User: The target is a Mor transcription activator family protein from Clostridium, possibly just one domain, and the binder is a 92-residue minibinder.

Target sequence: MKYINAEEVLPKELVCQIQQYVQGNLIYIPKYDNREKWGEKTGAKKIIFERNNQIISMYQNGYNIKYISKKYYLSEHTIRKIINSRK

Starting binder: SLAEELADLKAMSADDLRSLFMILKERDPNYARLLDRAAAIWRKRTGIDALESEAGLYNALKAFYIIKDQVPSISGISDEELDAMIDAAFDQ

This is the structural model for those sequences.
Amino acid sequence: MKYINAEEVLPKELVCQIQQYVQGNLIYIPKYDNREKWGEKTGAKKIIFERNNQIISMYQNGYNIKYISKKYYLSEHTIRKIINSRK
Amino acid sequence: SLAEELADLKAMSADDLRSLFMILKERDPNYARLLDRAAAIWRKRTGIDALESEAGLYNALKAFYIIKDQVPSISGISDEELDAMIDAAFDQ
Repeated sequence: MKYINAEEVLPKELVCQIQQYVQGNLIYIPKYDNREKWGEKTGAKKIIFERNNQIISMYQNGYNIKYISKKYYLSEHTIRKIINSRK
Repeated sequence: SLAEELADLKAMSADDLRSLFMILKERDPNYARLLDRAAAIWRKRTGIDALESEAGLYNALKAFYIIKDQVPSISGISDEELDAMIDAAFDQ
């Protein structure tokens, strides 16, 4: 086990907040638990909205429709509809 | 809400459903696990690949959102239990 001085790795303001609870002692901070949880942005409508914005941006930046079609799993017809919905 | 989510799925084209299915699979291995098992069970039930039918895509995504609403994670759930949950979701 390796000891780390909190002031060497954390912002001073955060250290001050921690000191309201524990000071002059050792605390264990567990590893971040990154086991999968449902993402916040799994809503179908939100995904489609963000996808369409990305498609329009790529087209405006010079990507061809065939490339965009493959990237987003859409027909070229659908890509053209999305792009043309913007005026 | 789950009801709003399912209504949104029902309004989607086959193109949108396929795109959504693939986007979710790319985001997370557990999403891929759930969606792949749902597609496999759909094929077992109907004889039709989920990706080749609007109904298959819709139902696989329906199972995804129903199960998402039921549990906070599937990583600790056995394949057998997950399949049972998928079967139940298809019947909803």

What is the site like?

Expert: It spans the target's W38 to R51 and Y72 to T78, mixing aromatic and aliphatic side chains with polar groups and exposed backbone. All structures and binding outcomes here come from computation, not experiment.

User: Each trial alters the parent, the best design so far. What do the binder changes D15F and K68R do?

Expert: They are predicted to destabilize the complex. Binder D15, in helix 2, hydrogen-bonds to target S75 and T78, while K68, in helix 4, rests against target W38 and T42. Phenylalanine cannot make those hydrogen bonds, a plausible cost, but the variant has no reliable pose to check.

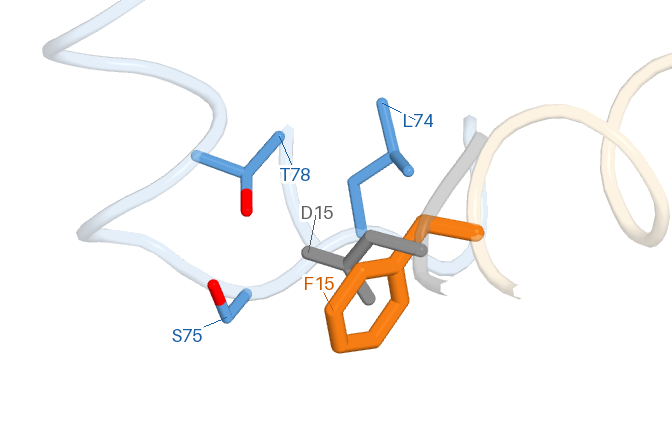
D15F beside target L74, S75 and T78, with the old side chain gray, the new one orange and target residues blue. Dashes in these pictures mark polar contacts in a single prediction; the description keeps to bonds found in a majority of the models.

User: What about D15E with L20E?

Expert: Predicted affinity is much lower, and the pose is uncertain. Glutamate preserves the acid at binder position 15, but L20, also in helix 2, lies against target A44 and I47. A charge on that nonpolar patch is the likelier problem.

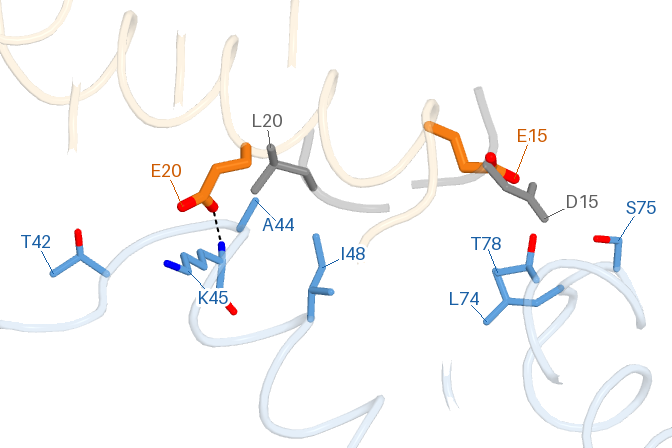
D15E and L20E with target A44, I48, S75 and T78.

User: And M12L with L24V?

Expert: This is a better predicted binder and becomes the parent. Binder M12, in a loop, packs against target A44, and L24, in helix 2, against target I47. Both replacements only graze those partners, so the contacts leave the gain unexplained.

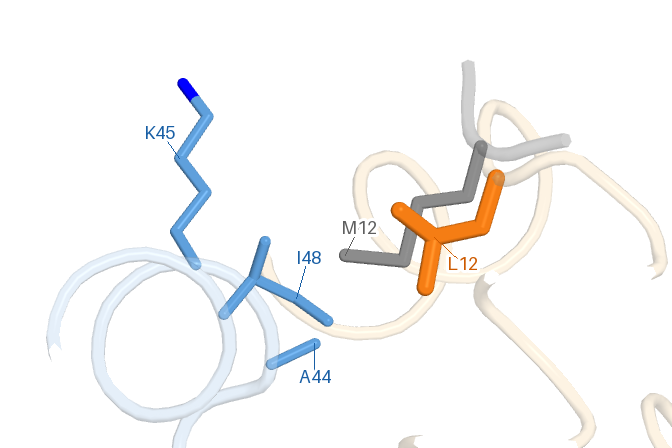
M12L near target A44, K45 and I48.

User: How do D15R and S73G fare?

Expert: They are predicted to diminish binding sharply. No dependable pose emerges. Arginine probably cannot replace binder D15 as a hydrogen-bond acceptor for target S75 and T78, though the change also at binder S73, a loop residue touching target E36, could contribute.

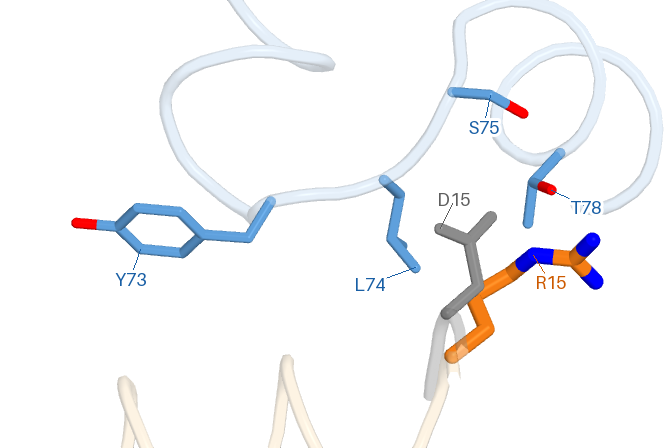
D15R near target L74, S75 and T78.

User: What happens with D8E and K68E?

Expert: Predicted affinity is lower. In binder helix 1, E8 still touches target K45 but lacks the salt bridge D8 makes. Binder E68 gives up lysine's packing on target W38 and T42. Either loss could matter.

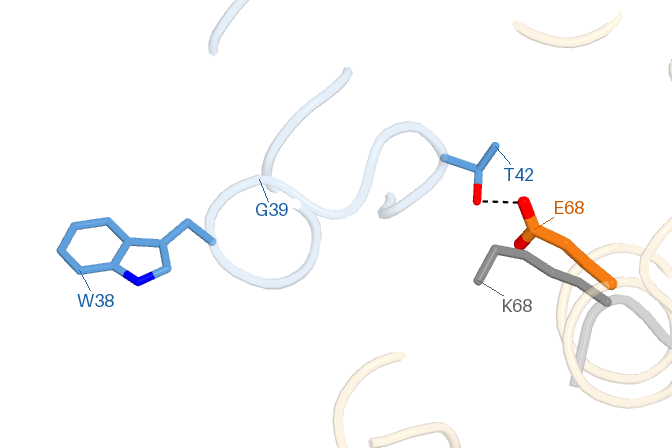
K68E with target W38, G39 and T42.

User: Suppose E5P, E26Q, K68R and I74V come together?

Expert: The result is a far poorer predicted binder. Binder R68 gains hydrogen bonds to the backbone of target E40 and T42, Q26 gains one to target Y73, and V74 stays on target W38. However, binder Y31 and Y65 both lose target T42. P5 drops a faint contact with target G43, and proline may disturb helix 1.

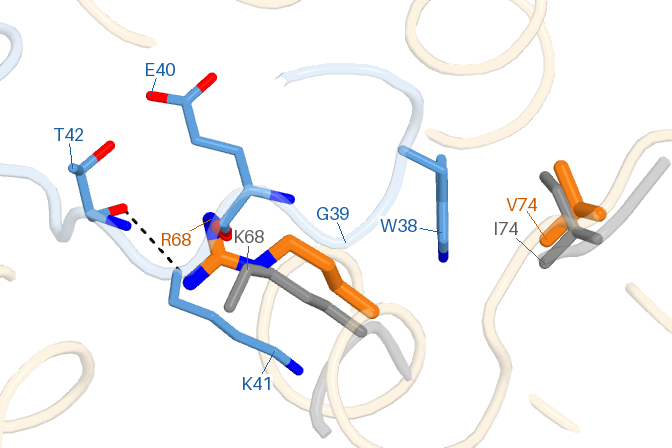
K68R and I74V with target W38 through T42.

User: What about D16N, I67F, K68A and V71A?

Expert: Predicted affinity is about the same, so the parent stays. Binder N16 trades a salt bridge with target R51 for a hydrogen bond. A68 keeps target W38 but loses T42, A71 loses a backbone hydrogen bond to W38, and position 67 makes no lasting contact either way. Binder E5 packs closer to target G43, perhaps compensating.

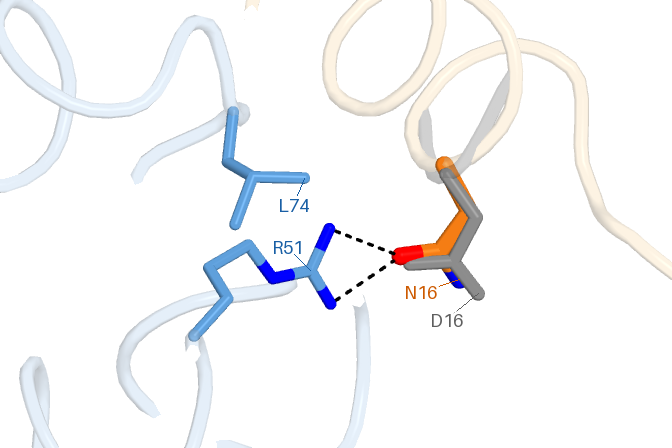
D16N near target R51 and L74, with the old binder overlaid on the new pose.

User: And D15E with Y65F?

Expert: The pair is predicted to stabilize the complex, and both changes carry forward. Binder E15 keeps the hydrogen bonds to target S75 and T78, and its longer chain adds packing on T78. F65, in helix 4, gives up tyrosine's bonds to the target backbone and sits on G43 and A44. Binder K68 now bonds to target E40's backbone. Neither change is isolated, but this points toward L20E as the earlier liability.

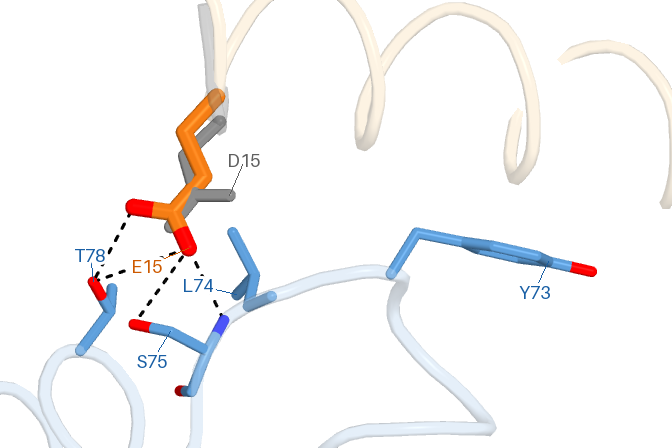
D15E beside target Y73, L74, S75 and T78.

User: What do D8N and E15D do?

Expert: Predicted affinity is far lower. Neutral binder N8 loses the salt bridge to target K45, and the shorter D15 keeps its hydrogen bonds but no longer packs on target T78. The binder also loses packing on target Y73 and W38, suggesting a wider loosening.

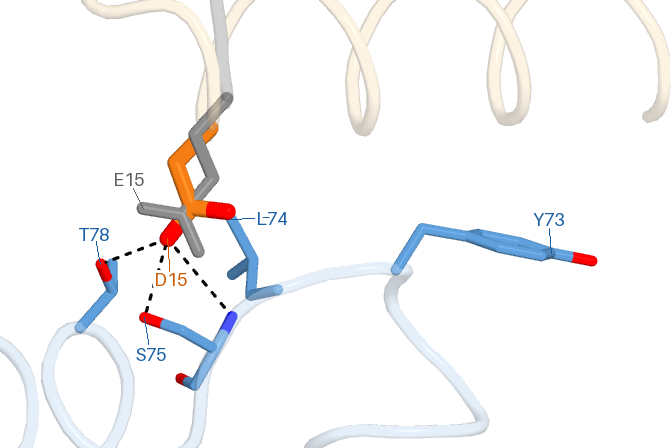
E15D with target L74, S75 and T78.

User: How about D8E with L20R?

Expert: They are predicted to destabilize the complex greatly, with no trustworthy pose. Binder D8's salt bridge to target K45 is at risk, and L20 sits among target A44, I47 and I48. Both charged replacements at position 20 accompany large losses, suggesting this patch needs a nonpolar partner.

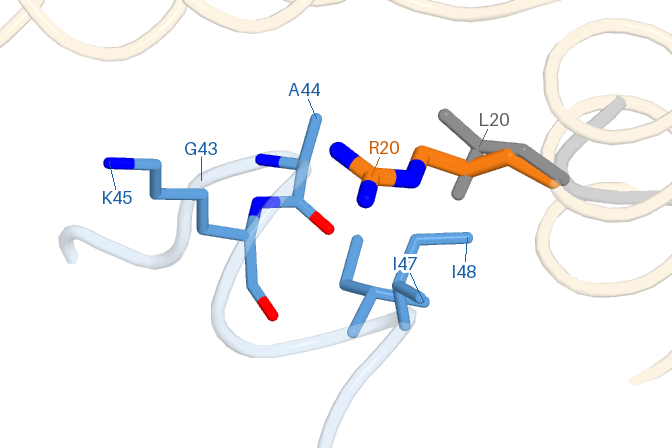
L20R near target A44, I47 and I48, with the variant overlaid on the parent's pose.

User: And E26V with K68Y?

Expert: This is a poorer predicted binder. Binder V26, in helix 2, loses glutamate's hydrogen bond and packing with target Y73. Y68 merely brushes target G39, without lysine's bond to E40. The binder shifts, and its V24 and R27 reach target W38 while L34 and V71 let go of it.

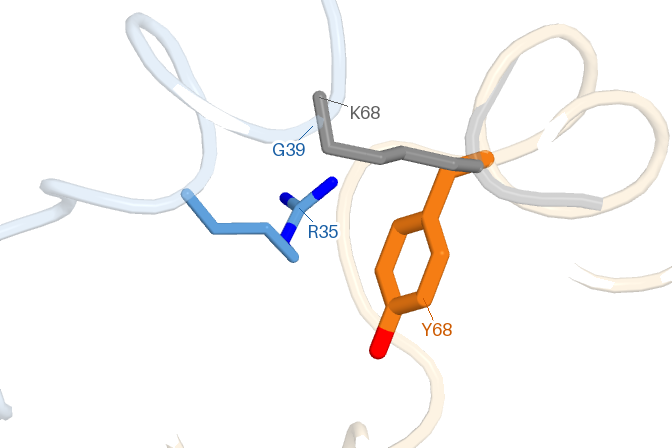
K68Y near target R35 and G39, with the old binder overlaid on the new pose.

User: What about M22F and R27M in helix 2?

Expert: Predicted binding is essentially unchanged, and neither is kept. Binder F22 lies on target Y73 as methionine does. M27 retains target I47 but loses arginine's salt bridges to target E36 and E50, so these appear dispensable.

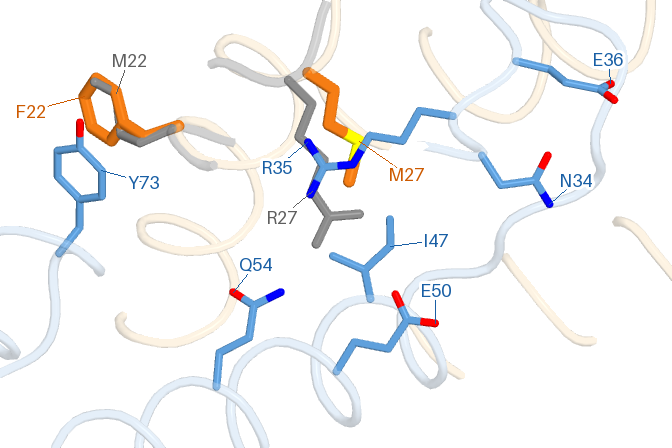
R27M and M22F with target E36, I47, E50 and Y73.

User: And K68R with P72G?

Expert: Predicted affinity stays about level, leaving the parent in place. Binder R68 packs on target W38 and K41, and its backbone partner is T42 instead of E40. In the binder's loop, G72 loses proline's backbone hydrogen bond to target W38. Gains and losses may cancel.

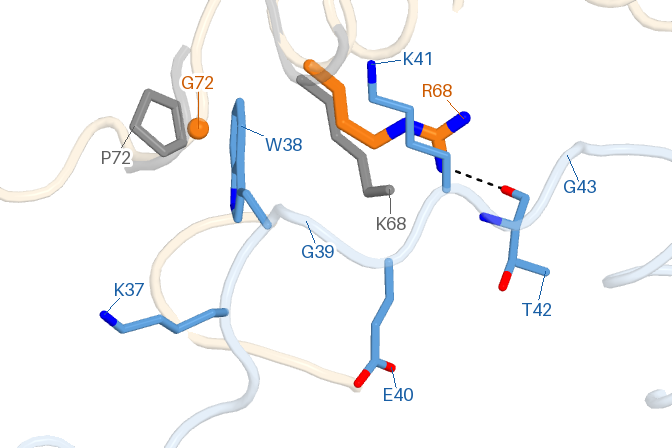
K68R and P72G beside target W38, E40, K41 and T42.

User: How do M22P and E26K fare?

Expert: They are predicted to diminish binding severely. Binder P22 still touches target Y73, but K26 leaves it, and binder S19 loses its hold on target Y72 and Y73. Proline may distort helix 2, compounding the loss of E26's hydrogen bond.

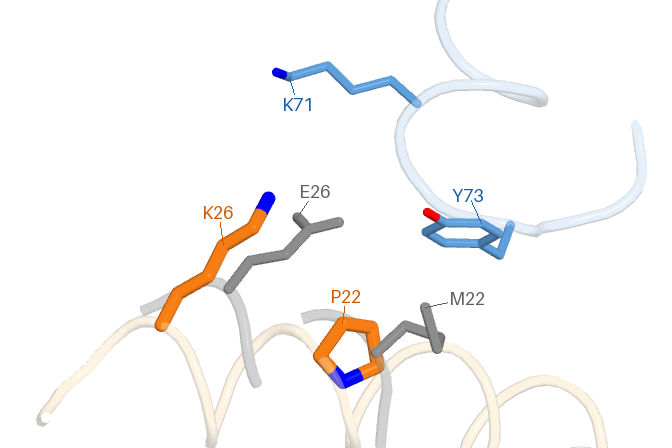
M22P and E26K near target K71 and Y73.

User: What about S19E with S73T?

Expert: That makes a much poorer predicted binder, with no credible pose. Binder S19, in helix 2, hydrogen-bonds to target R51 and the Y72 backbone, whereas binder S73 only skims target W38. Glutamate is probably too large for the snug space at 19.

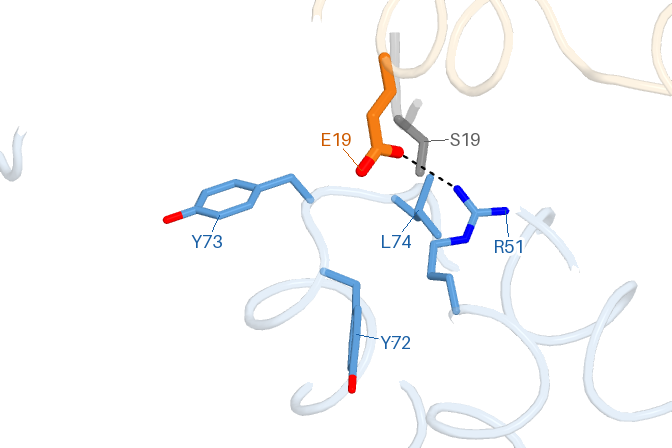
S19E among target R51, Y72, Y73 and L74.

User: And L9T with L12T?

Expert: Predicted affinity falls steeply. Both binder leucines touch target A44 lightly; T9 has no steady contact and T12 just reaches target I48. The pose moves, taking binder L20 off target A44 and Y31 and L34 off target W38, though F65 gains W38. The leucines may support the binder's own fold.

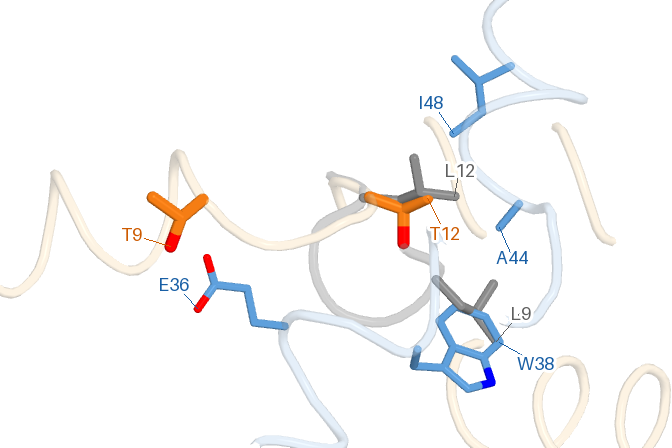
L12T and L9T with target W38, A44 and I48, with the old binder overlaid on the new pose.

User: What do D8N, I23M, K68R and S73G do?

Expert: They are predicted to boost binding, and all are kept. Binder R68 hydrogen-bonds to the backbone of target W38 and T42 and packs along W38, G39 and K41, while binder V24 and R27 also reach W38. N8 loses the salt bridge to target K45, M23 keeps target R51 but loses I47, and G73 makes no steady contact. Arginine's grip may help, but K68R also appears in poorer and unchanged variants, so no single change earns the credit.

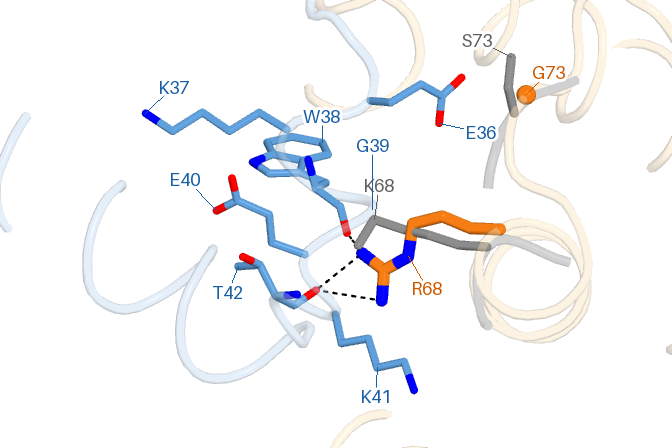
K68R and S73G with target W38, G39, K41 and T42.

User: Which design is best overall, and what does this target want?

Expert: That latest design is best, with a confidently modelled interface and far higher predicted affinity than the start. It carries D8N, M12L, D15E, I23M, L24V, Y65F, K68R and S73G.

Final binder: SLAEELANLKALSAEDLRSLFMMVKERDPNYARLLDRAAAIWRKRTGIDALESEAGLYNALKAFFIIRDQVPGISGISDEELDAMIDAAFDQ

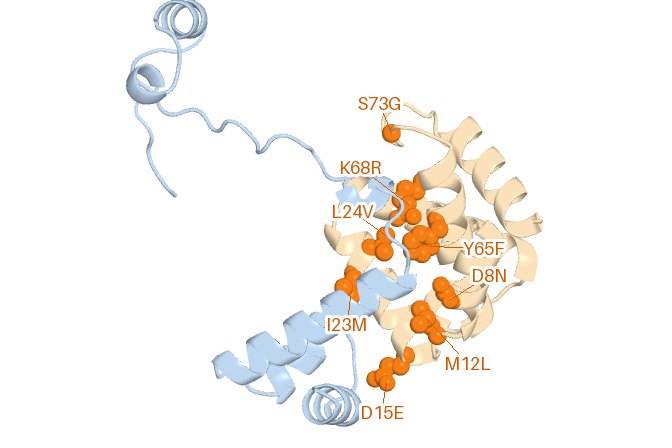
The final complex, with the target pale blue, the binder pale orange and side chains that differ from the start as orange spheres.

The predictions favor a binder anchored by helix 2: an acid at 15, preferably glutamate, for target S75 and T78; a small serine at 19 and a hydrogen-bond acceptor at 16 for target R51; and leucine at 20 for target A44 and I47. Target Y73 suits a nonpolar side chain at binder 22 and a hydrogen-bonding one at 26. Around target W38 to A44, the best design uses aromatics at 31 and 65 and arginine at 68.

They disfavor charge at binder 20, bulk at 19, phenylalanine or arginine at 15, helix prolines, and threonines at 9 and 12 together. Since every trial combines changes, these preferences remain inferences.